A pair of neighbouring tyrosines on a helix is the most distinctive feature of the site considered here, on UPF0102 protein OPDIPICF_00575 from BD1-7 clade bacterium. Their rings offer a broad surface that can accept greasy contacts and still form hydrogen bonds.

Target sequence: MLTDGIVIRLGTNTKTIGDYYEDVALDFLKEQGCQLVTRNFHSRRGEIDLIVKDDKTLVFVEVRFRRNPNYGSPLDTVTKDKQVKLTACAQYFLQTQAKYQHYECRFDAISITGDPDHLDIDWIKQAFVANS

Starting binder, a 66-residue minibinder: SRFRDFLRRFRKFSKRFRRAFREFLEALERGEDPDDDALEDFLDAQLIHLALFRRLRERLEREREA

Backbone model:
């Protein structure tokens, strides 16, 4: 019982690192003229790292970080499984937020690579198209 | 201000890092096996923490020159 709770808690450092890079991504997007709507939006259907306004477009943003970009899958792609979850979660957000129902919507990714002193930030607009 | 926002984020990161590291060490003391990625996560977190200290030093140097 206690061991199961402790195993879940062993992932807390991963969350701390993730929160840091989400802050980096948000600062970048604000510098580009975006406005924060909400962060870490959670639903039964999934979760979305950042929701921002880019002018009159509502943007659902996935933040990715990898210190060495040569390892693992490409950071600028979103898997089909993730696309389904993000789309469902975004639909839920829109259903509950009348304020944004007239906005054009887009799914973006922010890919962050490198060492904390020398980060490379890549903004992939329309990382995927929903309904395909 | 940007400096106050930086200090707030730095404090938040440092507090969370210390808590996670304490919990990790306590788990090892209980004989629990660490996740294979746990040490790499702490390396990544330490690199971020070091970068935050470097930024603090740079900011304090600029304040003296202003």

The tyrosines are the target's Y20 and Y21. Near them lie apolar I17, F65 and P116, an acidic series (D19, D23, D27, E31) and a few basic residues (K30, R39, R67). All structures and outcomes below were computed, not measured, so they should be read as predictions, not laboratory findings. The starting binder was the first reference, and the model gave it no trustworthy placement on the target, so its contacts cannot be described.

The first mutant carried P34->V, in the loop between the binder's two helices. Against the target, the P34->V variant was predicted to perform on par with the reference, which was kept. V34 had no lasting contact with the target, which fits a neutral result.

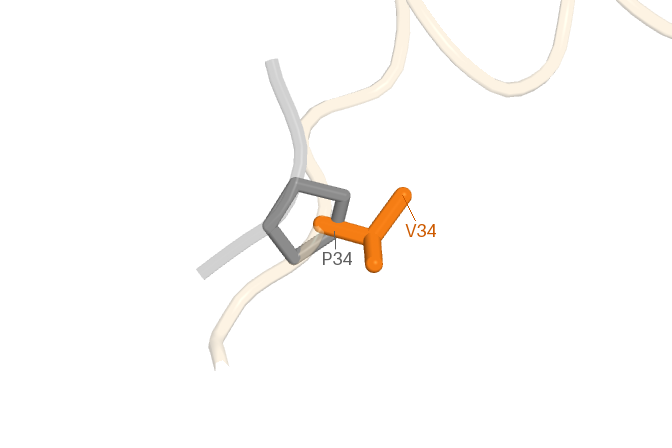
The P34->V swap, with the old side chain in gray and the new one in orange; no target residue is close enough to be drawn in blue. The close-ups each come from a single predicted structure, whose polar contacts are dashed; the text follows the consensus of the predictions, so the two can differ.

The next mutant, D44->I, replaced an acid on the binder's second helix with a branched apolar residue. Predicted binding after D44->I was on par with that of the reference, which stayed. I44 sat against the target's I17, a reasonable apolar pairing, but the model showed no gain from it.

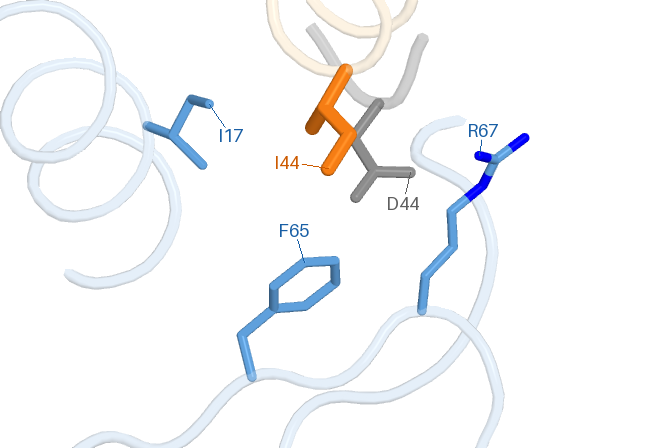
The D44->I swap near the target's I17, F65 and R67.

Another mutant combined R9->H on the first helix with D41->N, F42->S and D44->Q on the second. Relative to the reference, this set was predicted to make the binder a poorer binder of the target, and it was dropped. Neither version had a reliable placement, so contacts cannot explain the loss. The swaps removed charge and a large aromatic, but which one mattered is unknown.

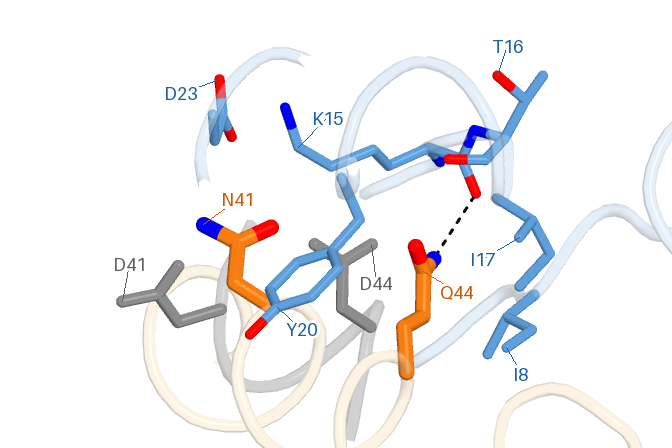
D44->Q and D41->N, with the old binder laid onto the new pose, near the target's I17, Y20 and D23.

The following mutant held R30->E at the end of the first helix, E32->L in the loop, and I48->W and A51->I on the second helix. With these four in the binder, predicted affinity for the target fell, and the reference stayed. Again there was no dependable placement to interpret; the added bulk at 48 and 51 may have been hard to fit, but that is only a guess.

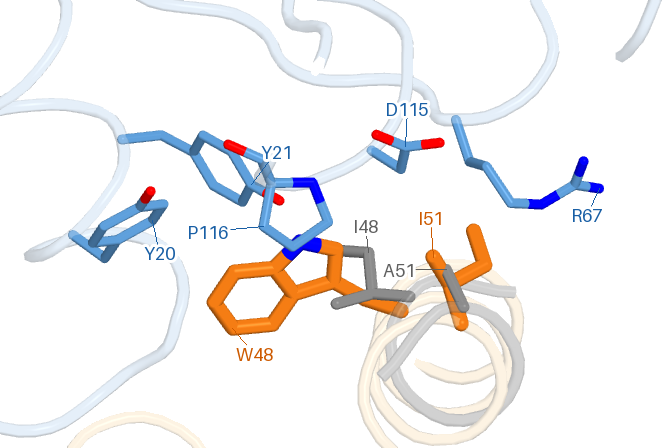
I48->W and A51->I, with the old binder laid onto the new pose, near the target's Y20, Y21 and P116.

Next came F13->I on the first helix with D41->N, R54->K and R55->W on the second. Against the target, this variant was predicted to perform worse than the reference, which was retained. No contacts could be trusted before or after, so the cause stays open.

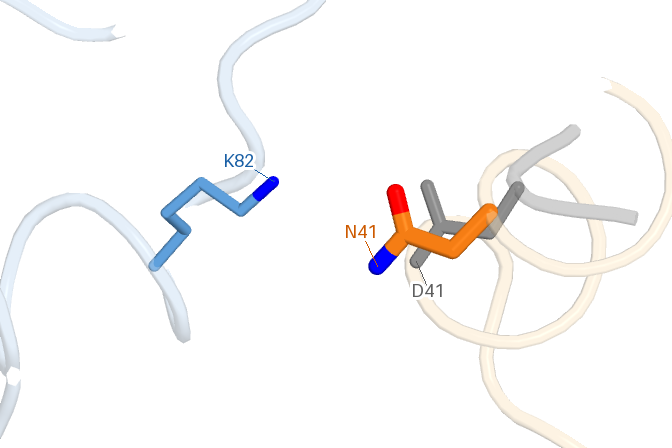
D41->N, with the old binder laid onto the new pose, near the target's K82.

The next mutant brought together F13->Q, F42->W, L47->F and R54->Y. Predicted binding after these swaps was worse than that of the reference, which did not change. The placement was still unreliable. Losing an apolar ring at 13 could have hurt, but the other three swaps confound that reading.

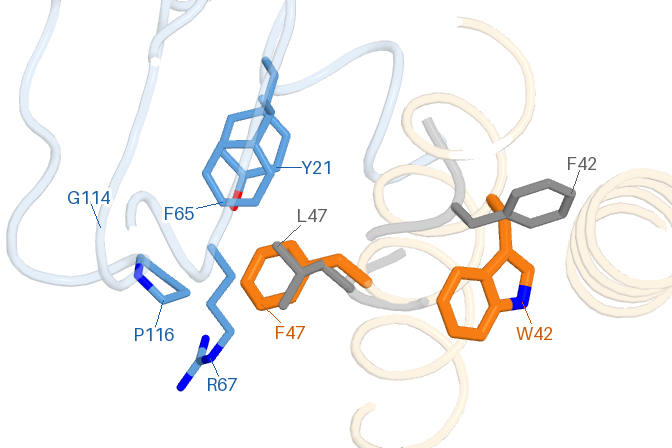
L47->F and F42->W, with the old binder laid onto the new pose, near the target's F65, R67 and P116.

Another set paired F17->Y and A20->E on the first helix with E40->G and L43->F on the second. Relative to the reference, it was predicted to be an equivalent binder of the target, and the reference was kept. With no firm contacts in either version, the model does not show whether the swaps were individually neutral or offset one another.

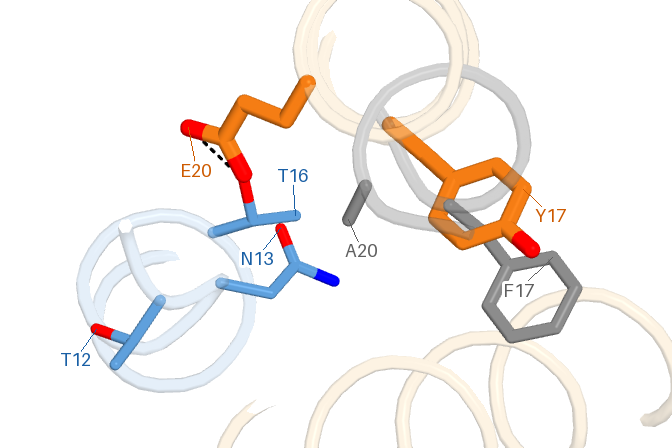
A20->E and F17->Y near the target's T12, N13 and T16.

D44->L then came as a single swap, at a position whose original acid had no reliable contacts. When L44 was put into the binder, predicted affinity for the target rose, and this mutant became the reference. L44 lay against the target's I17, F65 and P116, an apolar group that probably suits a flexible, uncharged side chain better than an acid.

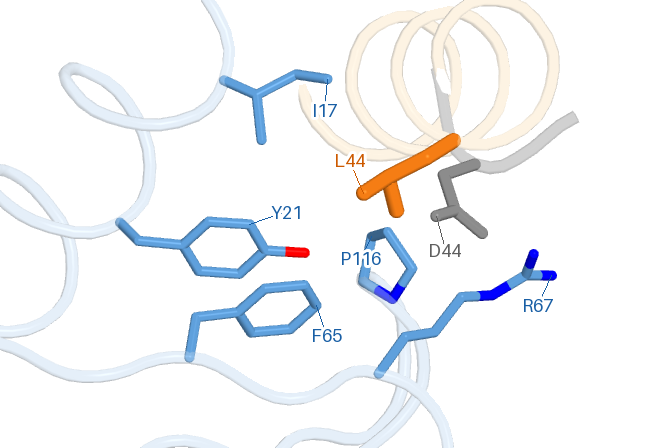
The D44->L swap near the target's I17, F65 and P116.

With a placement now available, the next mutant changed four second-helix residues: F42->Y, A45->V, L47->R and I48->V. In the reference, F42 lay on the target's N13, A45 on N13 and I17, L47 on P116, and I48 on I17, Y20, Y21 and P116. Against the target, this variant was predicted to perform far worse than the reference, which stayed. The trustworthy placement was lost, perhaps because several apolar contacts were disturbed together; no single swap can be blamed.

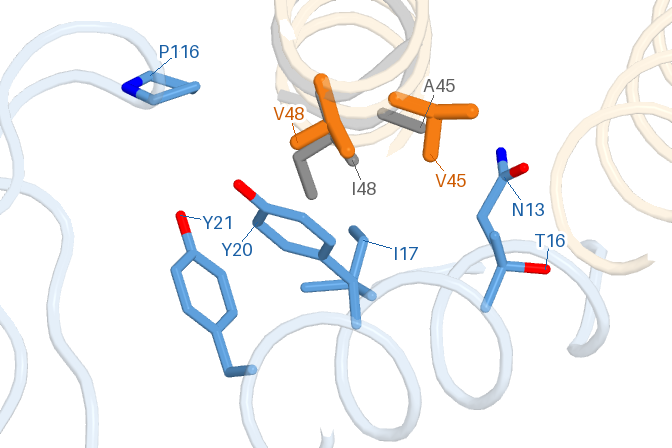
I48->V and A45->V near the target's I17, Y20, Y21 and P116.

The next mutant joined D5->R and A20->N on the first helix, D33->R in the loop and L47->E on the second helix. D5 and D33 had no lasting contacts, A20 lightly met the target's G11, T12 and N13, and L47 lay on P116. Predicted binding after the four swaps was better than that of the reference, and the mutant replaced it. The binder shifted on the target. N20 hydrogen-bonded to T12 and N13, R33 came lightly near I6 and I8, and the binder's unchanged K12 gained a salt bridge with D23. E47 paired with R67, although D115 was close enough to repel it. Better-matched charge is a plausible reason, but the credit belongs to the set.

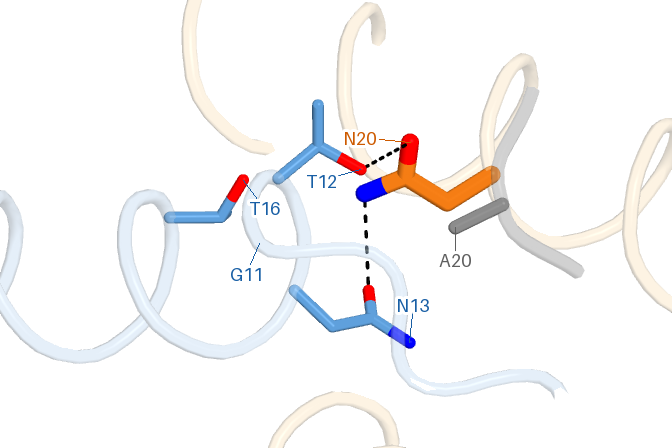
The A20->N swap near the target's T12, N13 and T16.

F42->M and A45->L were tried together on the second helix. F42 had rested on the target's N13, and A45 on I17. Relative to the reference, the pair was predicted to make the binder a better binder of the target, and it was carried forward. M42 kept only a light touch on N13, while L45 reached N13, T16 and I17; I48 let go of I17. The larger apolar side chain at 45 may have filled space that alanine left, though the pair was not separated.

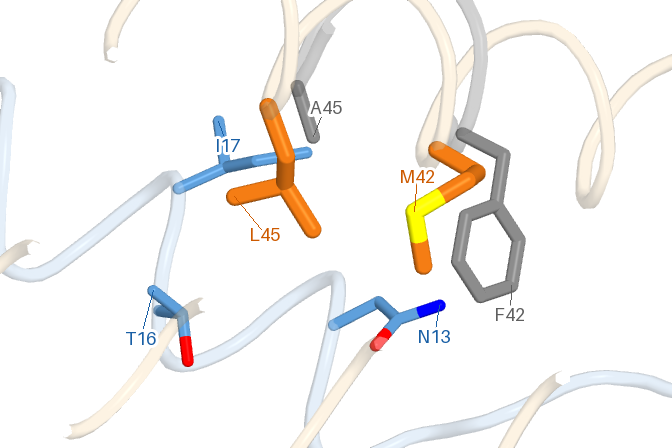
A45->L and F42->M near the target's N13, T16 and I17.

I48->V was next tested alone. In the reference, I48 lay against the target's Y20, Y21 and P116. When V48 was put into the binder, predicted affinity for the target fell sharply, and the reference stayed. V48 still met Y20 and P116 but lost Y21, consistent with a shorter side chain, although that small change hardly seems enough to explain so large a drop.

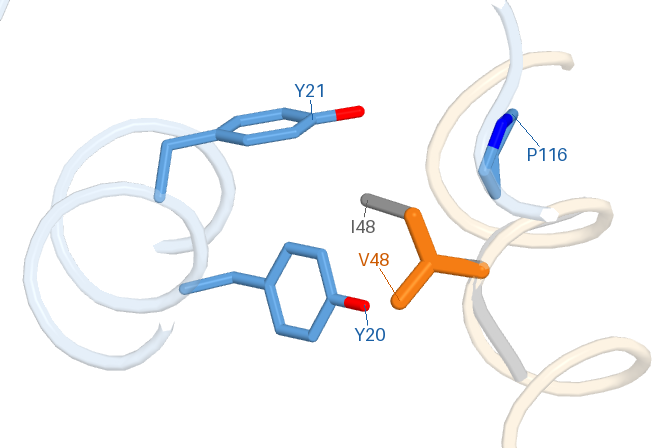
The I48->V swap near the target's Y20, Y21 and P116.

The next mutant, E32->R, reversed a charge in the loop, where E32 had grazed the target's I6 and I8. Against the target, the E32->R variant was predicted to perform on par with the reference, which was kept. R32 settled on I8, and the binder's D37 gained a salt bridge with the target's R9. Neither brought a predicted benefit, perhaps because an apolar neighbour gives arginine's charge no partner.

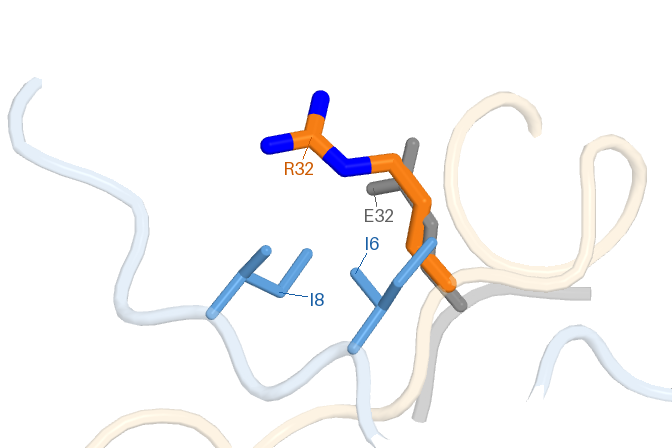
The E32->R swap near the target's I6 and I8.

F24->D on the first helix was combined with I48->Q on the second. F24 had no lasting contact, while I48 held its place against the target's Y20, Y21 and P116. Predicted binding after the two swaps was far worse than that of the reference, which stayed. The binder shifted: D24 formed a salt bridge with the target's R9, and Q48 hydrogen-bonded to Y21, but N20 and D41 lost their contacts with N13 and I17. The new polar contacts evidently did not compensate in the model, possibly because Q48 put a polar group in an apolar setting.

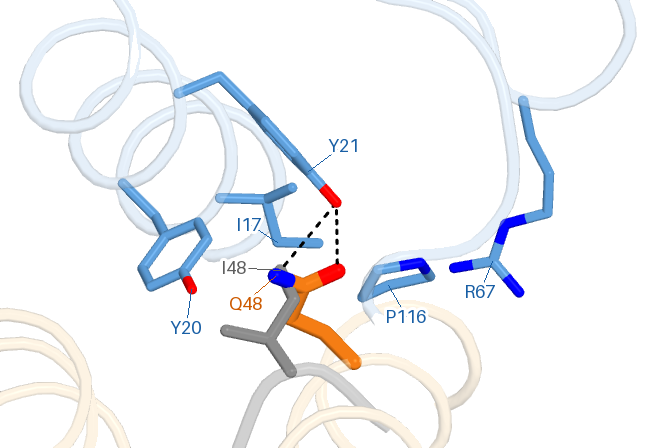
The I48->Q swap near the target's I17, Y20, Y21 and P116.

R16->E reversed a charge on the first helix, where R16 had lain on the target's T16 and made a salt bridge with D19. Relative to the reference, R16->E was predicted to make the binder an equivalent binder of the target, and the reference was kept. E16 only grazed T16 and, sharing D19's negative charge, could not keep the bridge. That bridge therefore seems to have carried little weight in the prediction.

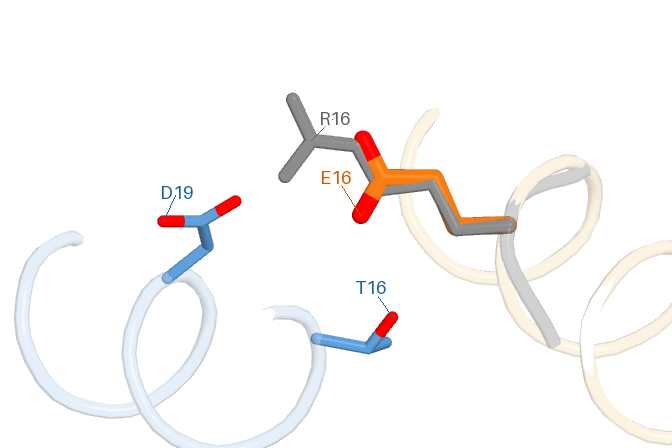
The R16->E swap near the target's T16 and D19.

R9->I removed a charge from the first helix. The binder's R9 had bridged to the target's D27 but sat close to the like-charged K30. When I9 was put into the binder, predicted affinity for the target rose, and this mutant became the reference. I9 lay on Y20, D23 and D27, while the binder's R5 took up a salt bridge with D27 and R2 one with E31. An apolar side chain beside Y20, free of repulsion from K30, may explain the gain.

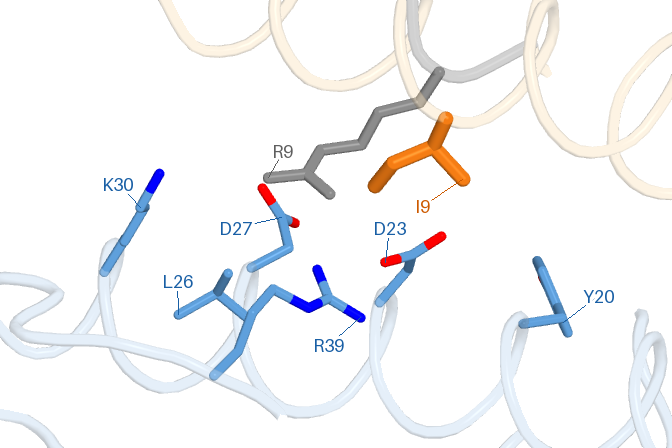
The R9->I swap near the target's Y20, D23, D27 and K30.

Another mutant combined K12->Y and F13->I on the first helix, R33->H in the loop and A38->G on the second helix. K12 had bridged to the target's D23 near like-charged R39, F13 had lain on T16 and Y20, R33 had grazed I6, and A38 had lightly met I8, L10 and N13. Against the target, this variant was predicted to perform far worse than the reference, which stayed. No reliable placement remained. Loss of the K12 charge and the F13 ring may have contributed, but the swaps were not separated.

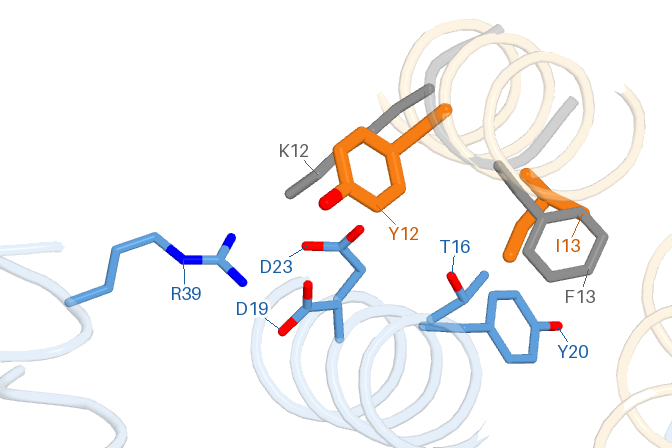
K12->Y and F13->I, with the variant laid onto the earlier design's pose, near the target's Y20, D23 and R39.

The last mutant paired A27->L on the first helix with L52->K on the second. A27 had no lasting contact, and L52 lay on the target's Y20. Predicted binding after the two swaps was far worse than that of the reference, which was kept. L27 reached I8 and L10, and K52 still met Y20, but R2 and R5 lost their salt bridges with E31 and D27. Those lost charge pairs may account for part of the fall; the pair leaves the rest unresolved.

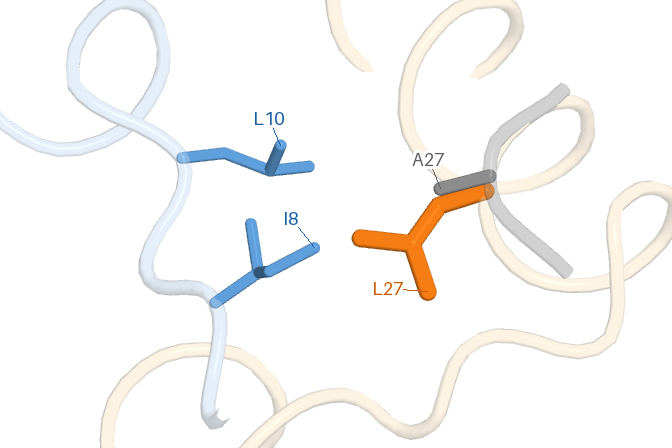
The A27->L swap near the target's I8 and L10.

The best design overall was therefore the R9->I mutant, which also carried D44->L, the four-swap set with L47->E, and the F42->M and A45->L pair. It was predicted to be far better than the starting binder.

Final binder: SRFRRFLRIFRKFSKRFRRNFREFLEALERGERPDDDALEDMLLLQEIHLALFRRLRERLEREREA

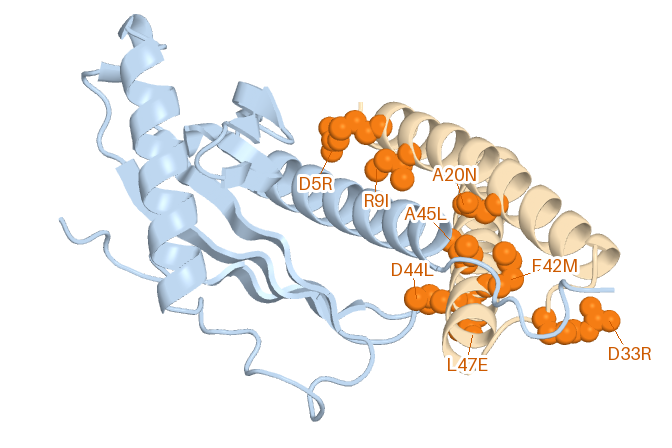
The whole final complex, with the target in pale blue, the binder in pale orange and the side chains that differ from the start as orange spheres.

What this target wants, as far as the predictions go, is an apolar ridge on the binder's second helix, flanked by well-placed charges. At 44, leucine was favored over the original acid in a clean single test, while isoleucine brought no gain. At 48, isoleucine should stay: valine alone was much worse, and the sets with tryptophan or glutamine there also lost. Leucine at 45 looks useful against I17 and T16, though it arrived with M42.

On the first helix, position 9 favored an apolar isoleucine beside Y20. F13 also faces Y20, and every set that replaced it lost, so keeping its ring is prudent but unproven. Basic residues at 2, 5 and 12 suit the target's acidic D23, D27 and E31, and E47 suits R67, but none of these pairings was isolated. Nor is every salt bridge worth protecting: reversing R16 cost nothing in the model.

The predictions advise against trimming or polarizing position 48, and against judging a swap only by the contacts it adds, since several mutants gained contacts without gaining predicted affinity. The loop at 32 and 34 tolerated single swaps and offers little leverage so far.